Researcher: The target is a four helix bundle protein from Bacillales.

Target sequence: MTVFAKCRDLIAYTFQITNNTTRFPKRIRFTVTNRLQEMTLLMYENLLMANEIFPVDAEDVRERKRYQQKTLALSKQVLFLIELSLEQGRIEAGSASYWSGLVEEVQKLTGKWMQSDSRRFQNL

Starting minibinder: MRRYNLEGFTLADVRAVDRFLRRMRALRRRMKREGASEDEINAALSAELEASKNPAVRRLFLGE

The two are predicted to dock like this:
């Protein structure tokens, strides 16, 4: 499965679980809940931006890598917010584990992509 | 688990949703500065969502 497909799975699950109004009440919908949703969308956006860059020099390679790194940085914040949601009793341990697993798969695939890029563009 | 299908979700779609969310945050901040209650703010934000014509926004937030 591509990193893009996995990130879409993450976004879909994030919206599914955060749209539970018992666990994520409407009064926090446009503050707390949307933060989780937005971060997963930004993870995907940064991956798409990286994919738009066809490197022709070292600067392009660095810019492409910066987008990949932004996805990884956002993923750490998402993991933190999932853990916080669990600690606050908003989600159950099984859901937190599954949700975090999706984030970790995106991290893994992004890292593999960066490693492949290192080899592919080493002479730029 | 399959309530939201994001197959074919493009960069333009993501950016449209990002712009929408940034607009929502800006509206919330402005209404708070003006002394609006949380209920008034949430009503205004919900109205903005219902008024949005962007397919990506409606797909993610309204299930369309």
């Amino acid at each position: 499965m591509t990193v893009f497909a996995k990130c879409r799975d993450l976004i879909a699950y994030t919206f599914q679980i955060t749209n539970n109004t018992t666990r994520f009440p409407k009064r926090i919908r446009f503050t707390v809940t949307n933060r989780l949703q937005e971060m997963t969308l930004l993870m995907y956006e940064n991956l798409l931006m990286a994919n738009e860059i066809f490197p022709v020099d070292a600067e392009d390679v660095r810019e492409r890598k910066r987008y990949q790194q932004k996805t990884l940085a956002l993923s750490k914040q998402v993991l933190f917010l999932i853990e916080l949601s669990l600690e606050q009793g908003r989600i159950e341990a099984g859901s937190a584990s599954y949700w975090s697993g999706l984030v970790e798969e995106v991290q893994k695939l992004t890292g593999k992509w960066m490693q492949s890029d290192s080899r592919r563009f080493q002479n730029l | 688990m399959r309530r939201y299908n994001l197959e074919g979700f493009t960069l333009a779609d993501v950016r449209a949703v990002d712009r929408f969310l940034r607009r929502m945050r800006a509206l919330r901040r402005r209404m708070k500065r003006e002394g609006a209650s949380e209920d008034e703010i949430n009503a205004a934000l919900s109205a903005e969502l219902e008024a949005s014509k962007n397919p990506a926004v409606r797909r993610l937030f309204l299930g369309e």

Modeller: All structures and binding effects here are computed predictions, not measurements.

Researcher: The first candidate is M1S/F9Q. In the binder's opening loop, M1 touches target Q16, while F9 lies against target Y44 and makes a backbone hydrogen bond to it. How does this variant bind?

Modeller: More weakly than the start, as modelled, and with no reliable pose. Losing the aromatic contact may matter, but the replacements' effects cannot be separated.

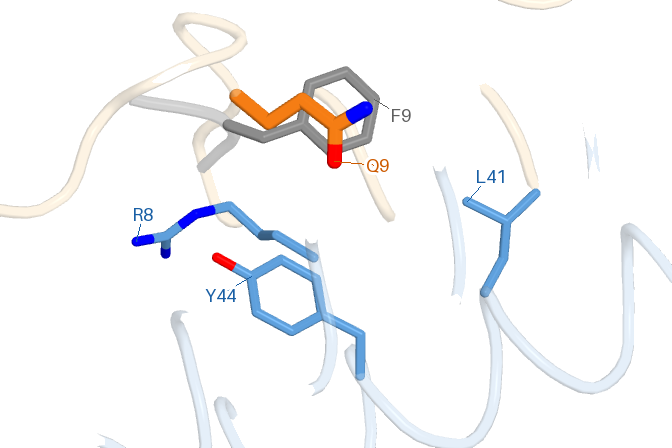
F9Q is overlaid on the earlier pose near target R8, L41 and Y44, with the old side chain gray, the new one orange and target residues blue. Dashes in these pictures mark polar contacts in a single prediction; the description keeps to bonds found in a majority of the models.

Researcher: What does Y4Q/L11H do? Binder Y4 touches target A12, F15 and Q16 and hydrogen-bonds to N19. L11, in the binder's first helix, meets target E45, L48 and M49.

Modeller: It impairs predicted binding and leaves the pose uncertain. More polar side chains may cover these largely nonpolar patches poorly.

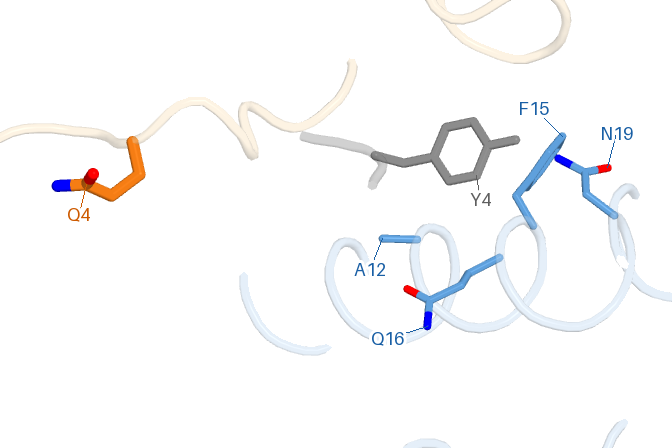
Y4Q is overlaid on the earlier pose beside target A12, F15, Q16 and N19.

Researcher: Give me the outlook for L6W. This loop leucine nestles against target R8, I11 and A12, with a backbone hydrogen bond to R8.

Modeller: Binding is likely impaired, and no dependable pose is predicted. Tryptophan may be too bulky here.

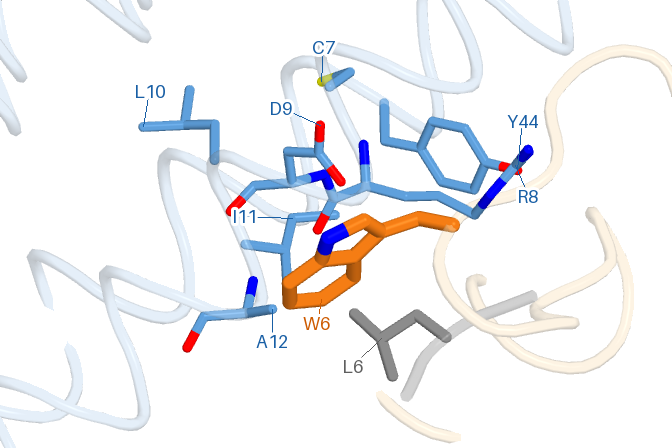
L6W is overlaid on the earlier pose near target R8, I11, A12 and Y44.

Researcher: What is expected of L6Q, at that same spot?

Modeller: Probably diminished binding, again without a clear predicted pose. Glutamine is nearer leucine's size but polar, so the site seems to need both moderate size and hydrophobicity.

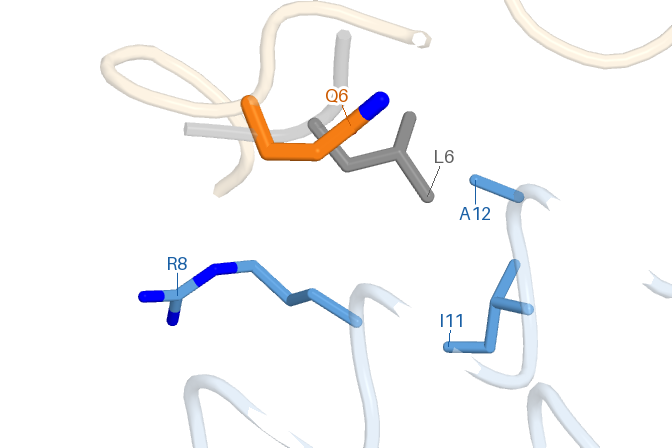
L6Q is shown with target R8, I11 and A12.

Researcher: Y4S/L11W changes the tyrosine lying on target F15 and the leucine on target L48 and M49. Would it bind less well?

Modeller: Yes, less well in the prediction, with no trustworthy placement. Serine may give up packing, or tryptophan may crowd the target helix.

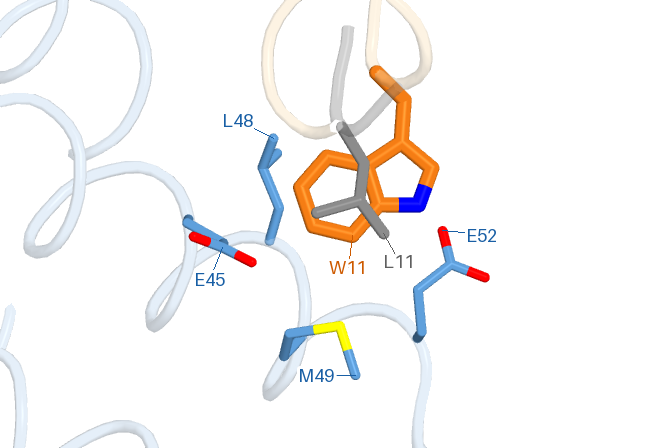
L11W is shown with target E45, L48, M49 and E52.

Researcher: Binder V17, in the first helix, rests on target L41. Will the target be held less tightly after V17I?

Modeller: No, about equally tightly by prediction, so the start remains the working design. Isoleucine only grazes L41, and its extra carbon apparently adds nothing useful.

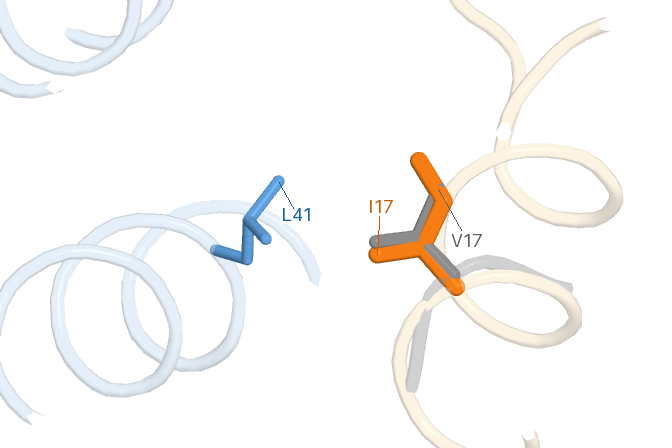
V17I is shown beside target L41.

Researcher: L60, in the binder's third helix, leans on target F15. How does L60T compare?

Modeller: It is predicted to bind more weakly, with an unresolved pose. The shorter, more polar threonine probably covers the aromatic ring less well.

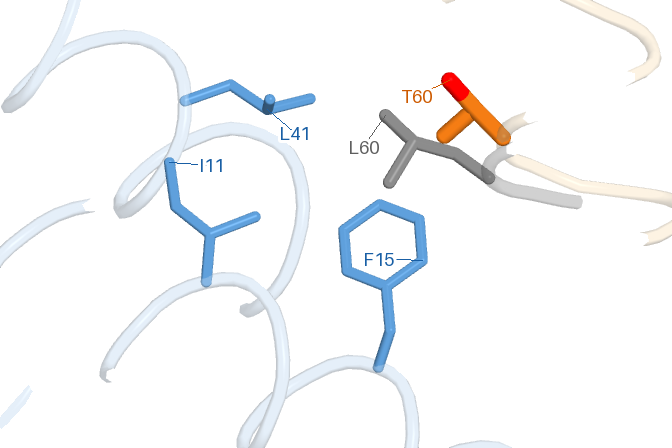
L60T is shown with target I11, F15 and L41.

Researcher: Explain what D18R does. This first-helix aspartate sits near target E38 and E45, which share its negative charge.

Modeller: It greatly enhances predicted binding and gives a new working design. R18 forms salt bridges with both glutamates and lies against target L41 and L42. Repulsion presumably becomes attraction, while the long side chain adds packing. Elsewhere, binder L21 reaches target F30, and binder R25 and R28 hydrogen-bond to target N34 and the R27 backbone, respectively.

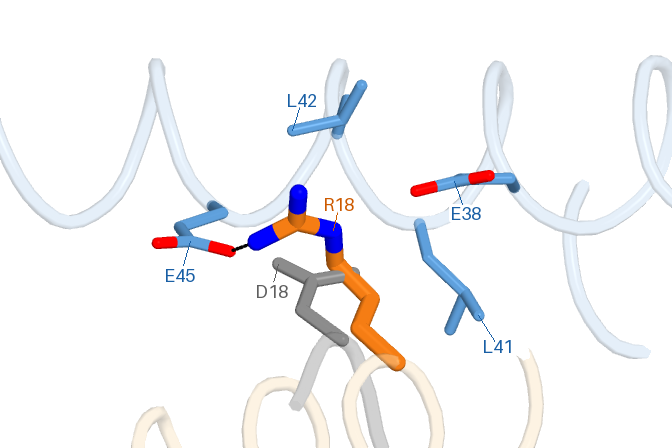
D18R is shown with target E38, L41, L42 and E45.

Researcher: What is the outlook for R2K? This loop arginine only brushes target Q16.

Modeller: Predicted binding is comparable to the working design's, so R2 stays. Lysine finds no lasting contact, suggesting a peripheral position.

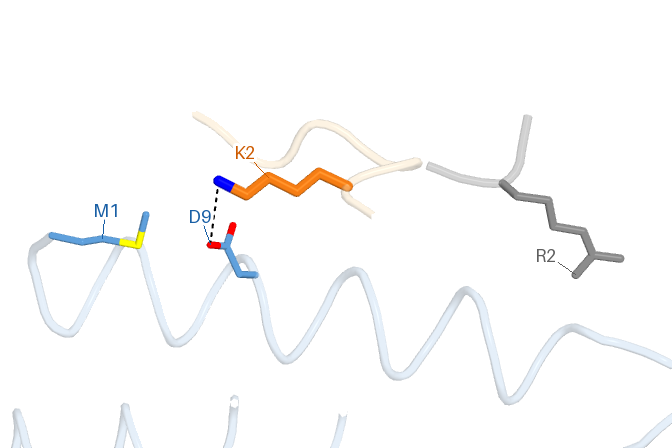
R2K is shown near target M1 and D9, with the old binder overlaid on the new pose.

Researcher: What is expected of F9I/R18P? Binder F9 now touches target L41 and Y44, and R18 bridges the target glutamates.

Modeller: Greatly diminished binding is expected, with no credible pose. Proline cannot form those salt bridges and tends to disrupt helices, which makes it a suspect, though this pair does not isolate it.

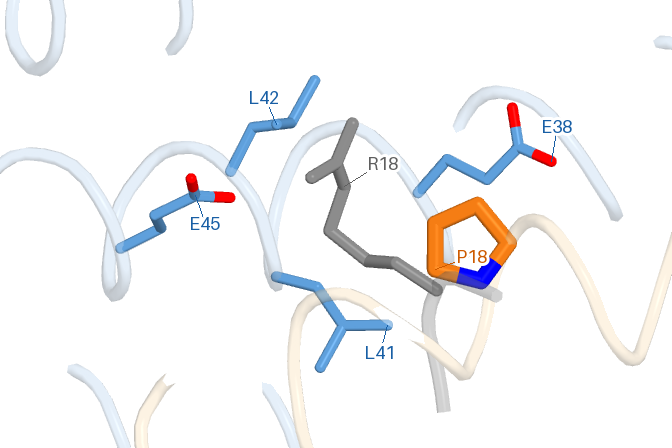
R18P is shown with target E38, L41, L42 and E45.

Researcher: Would F9I/S52T bind less well? It replaces the same phenylalanine, plus a loop serine with no stable target contact.

Modeller: No, about as well in the model, and neither replacement is kept. Binder I9 touches target R8 and Y44 without the backbone hydrogen bond, while T52 stays unengaged. Isoleucine thus seems tolerated, pointing to proline as the previous candidate's problem.

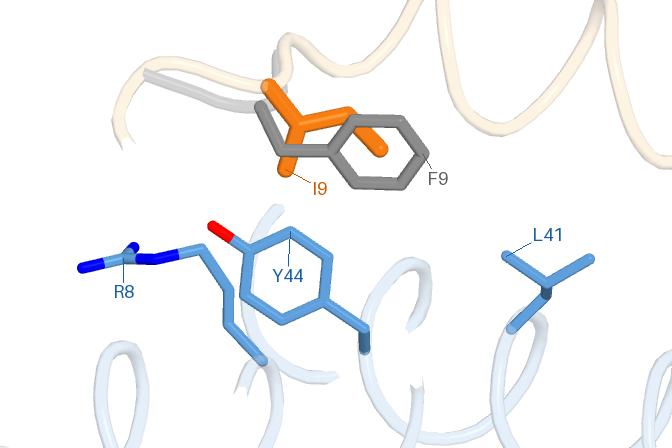
F9I is shown with target R8, L41 and Y44.

Researcher: Will binding be less tight after E7G/F20L? Binder E7, in the loop, skims target R8, and F20, in the first helix, skims target F30.

Modeller: Yes, less tight as computed. G7 still brushes R8, but L20 has no steady contact, and the contacts that binder L21, R25 and R28 gained with D18R disappear. A looser loop or altered helix packing could be responsible.

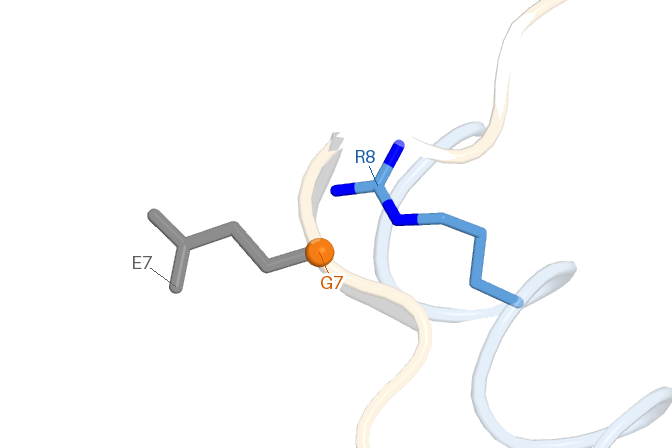
E7G is shown beside target R8.

Researcher: Describe how L45V binds. This leucine, in the binder's second helix, sits against target F30.

Modeller: More tightly, by prediction, so it becomes the working design. V45 has no steady target contact, but binder L21 gains target F15 and binder R28 gains target F30. Binder V14, L21 and R25 lose their links to target L41, E38 and N34, respectively. These mixed changes do not clearly explain the gain.

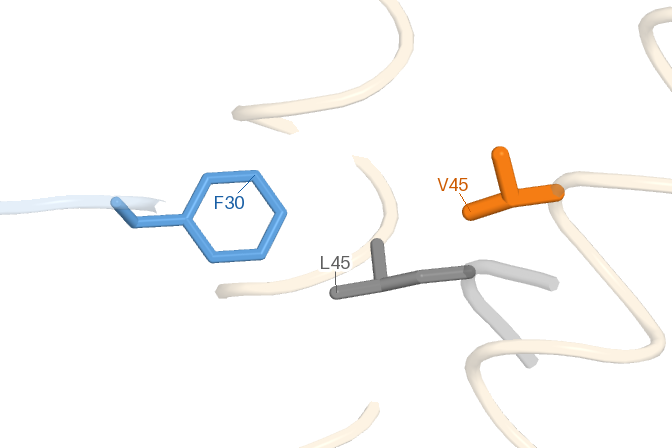
L45V is shown beside target F30.

Researcher: What does V14A/R28E do? In the binder's first helix, V14 touches target Y44 and E45, and R28 touches target F30.

Modeller: It enhances modelled binding, and both replacements carry forward. A14 keeps the E45 contact, E28 keeps F30, and the pose shifts. Binder L6 gains target A12 and a backbone hydrogen bond to R8, which binder F9 now touches too. Binder Y4 leaves target F15 and N19, and binder L11 leaves target M49. Alanine may let the helix resettle, and glutamate may suit the nearby basic target residues K26, R27 and R29.

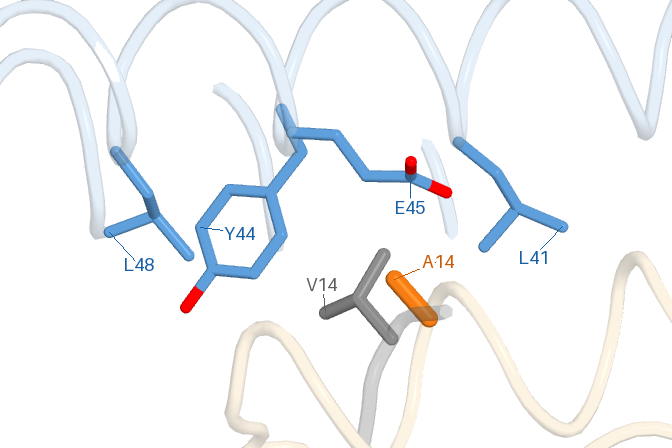
V14A is shown with target L41, Y44, E45 and L48.

Researcher: Give me the outlook for Y4W/S46D. Binder Y4 now lacks a steady partner, and S46, in the second helix, just reaches target K26.

Modeller: Improved binding is expected, and both join the working design. W4 rests on target A12, and D46 forms salt bridges with target K26 and R29. Binder L21 gains target Q37, while target F30 gains binder V45 and loses binder R25. Charge pairing, the larger ring or both could account for the improvement.

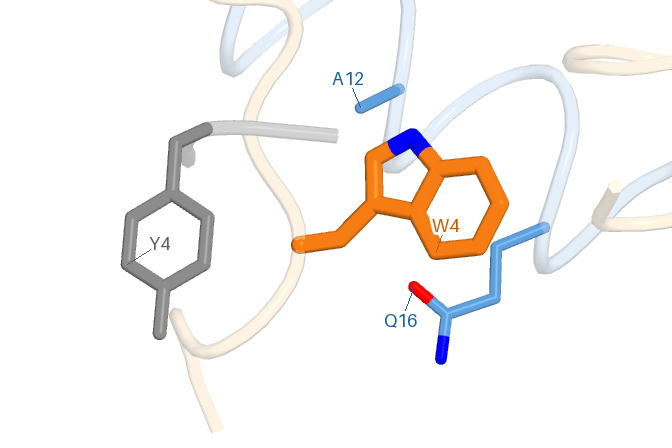
Y4W is shown near target A12 and Q16, with the old binder overlaid on the new pose.

Researcher: What is expected of E28R, which restores arginine where the binder's glutamate touches target F30?

Modeller: Diminished binding is predicted, so E28 stays. Arginine still touches F30, but binder E38 loses target R27, and binder N42 loses its hydrogen bond to target R29. This isolates a preference for glutamate in this design, plausibly because the basic patch repels arginine.

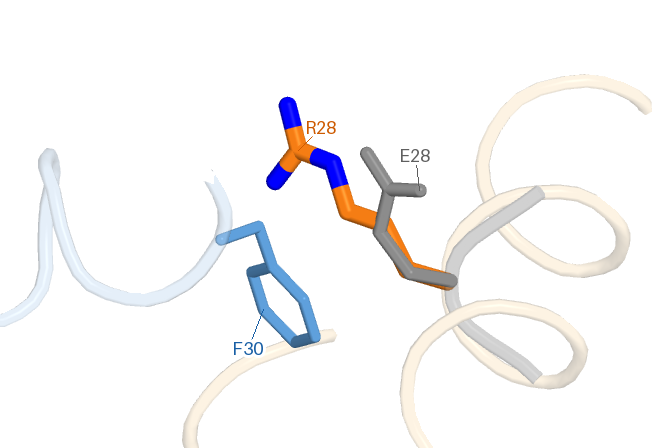
E28R is shown beside target F30.

Researcher: Which design comes out best overall?

Modeller: The one carrying Y4W/V14A/D18R/R28E/L45V/S46D. It is predicted to bind far better than the start, with a confidently modelled interface.

Final sequence: MRRWNLEGFTLADARAVRRFLRRMRALERRMKREGASEDEINAAVDAELEASKNPAVRRLFLGE

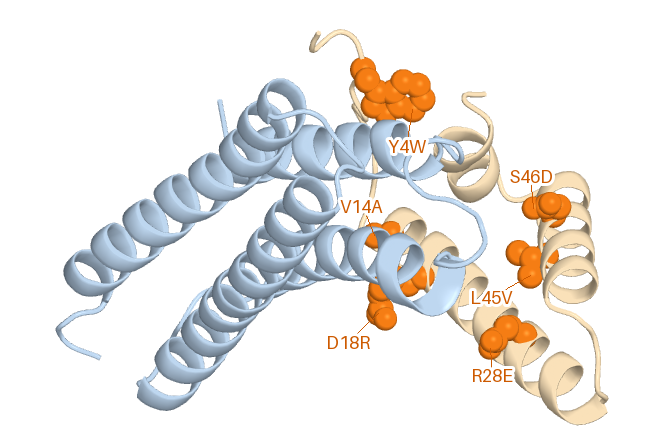
The final complex is shown with the target pale blue, the binder pale orange and side chains that differ from the start as orange spheres.

Researcher: What does this target want from a binder?

Modeller: The predictions favor matched charges around a hydrophobic contact surface. The clearest preference is for arginine at binder position 18, pairing with target E38 and E45 across L41 and L42. Near target K26, R27 and R29, they favor acidic residues: glutamate at binder position 28 and possibly aspartate at 46.

For packing, they favor keeping binder L6 against target R8, I11 and A12, and binder L60 against target F15. Binder position 9 accepts phenylalanine or isoleucine beside target Y44, and valine outperforms leucine at binder position 45. Support for binder W4, L11, A14 and D46 comes only from paired replacements.

On the binder, the predictions argue against very bulky or polar residues at 6, threonine at 60, a negative charge or probably proline at 18, and arginine at 28 beside the target's basic patch.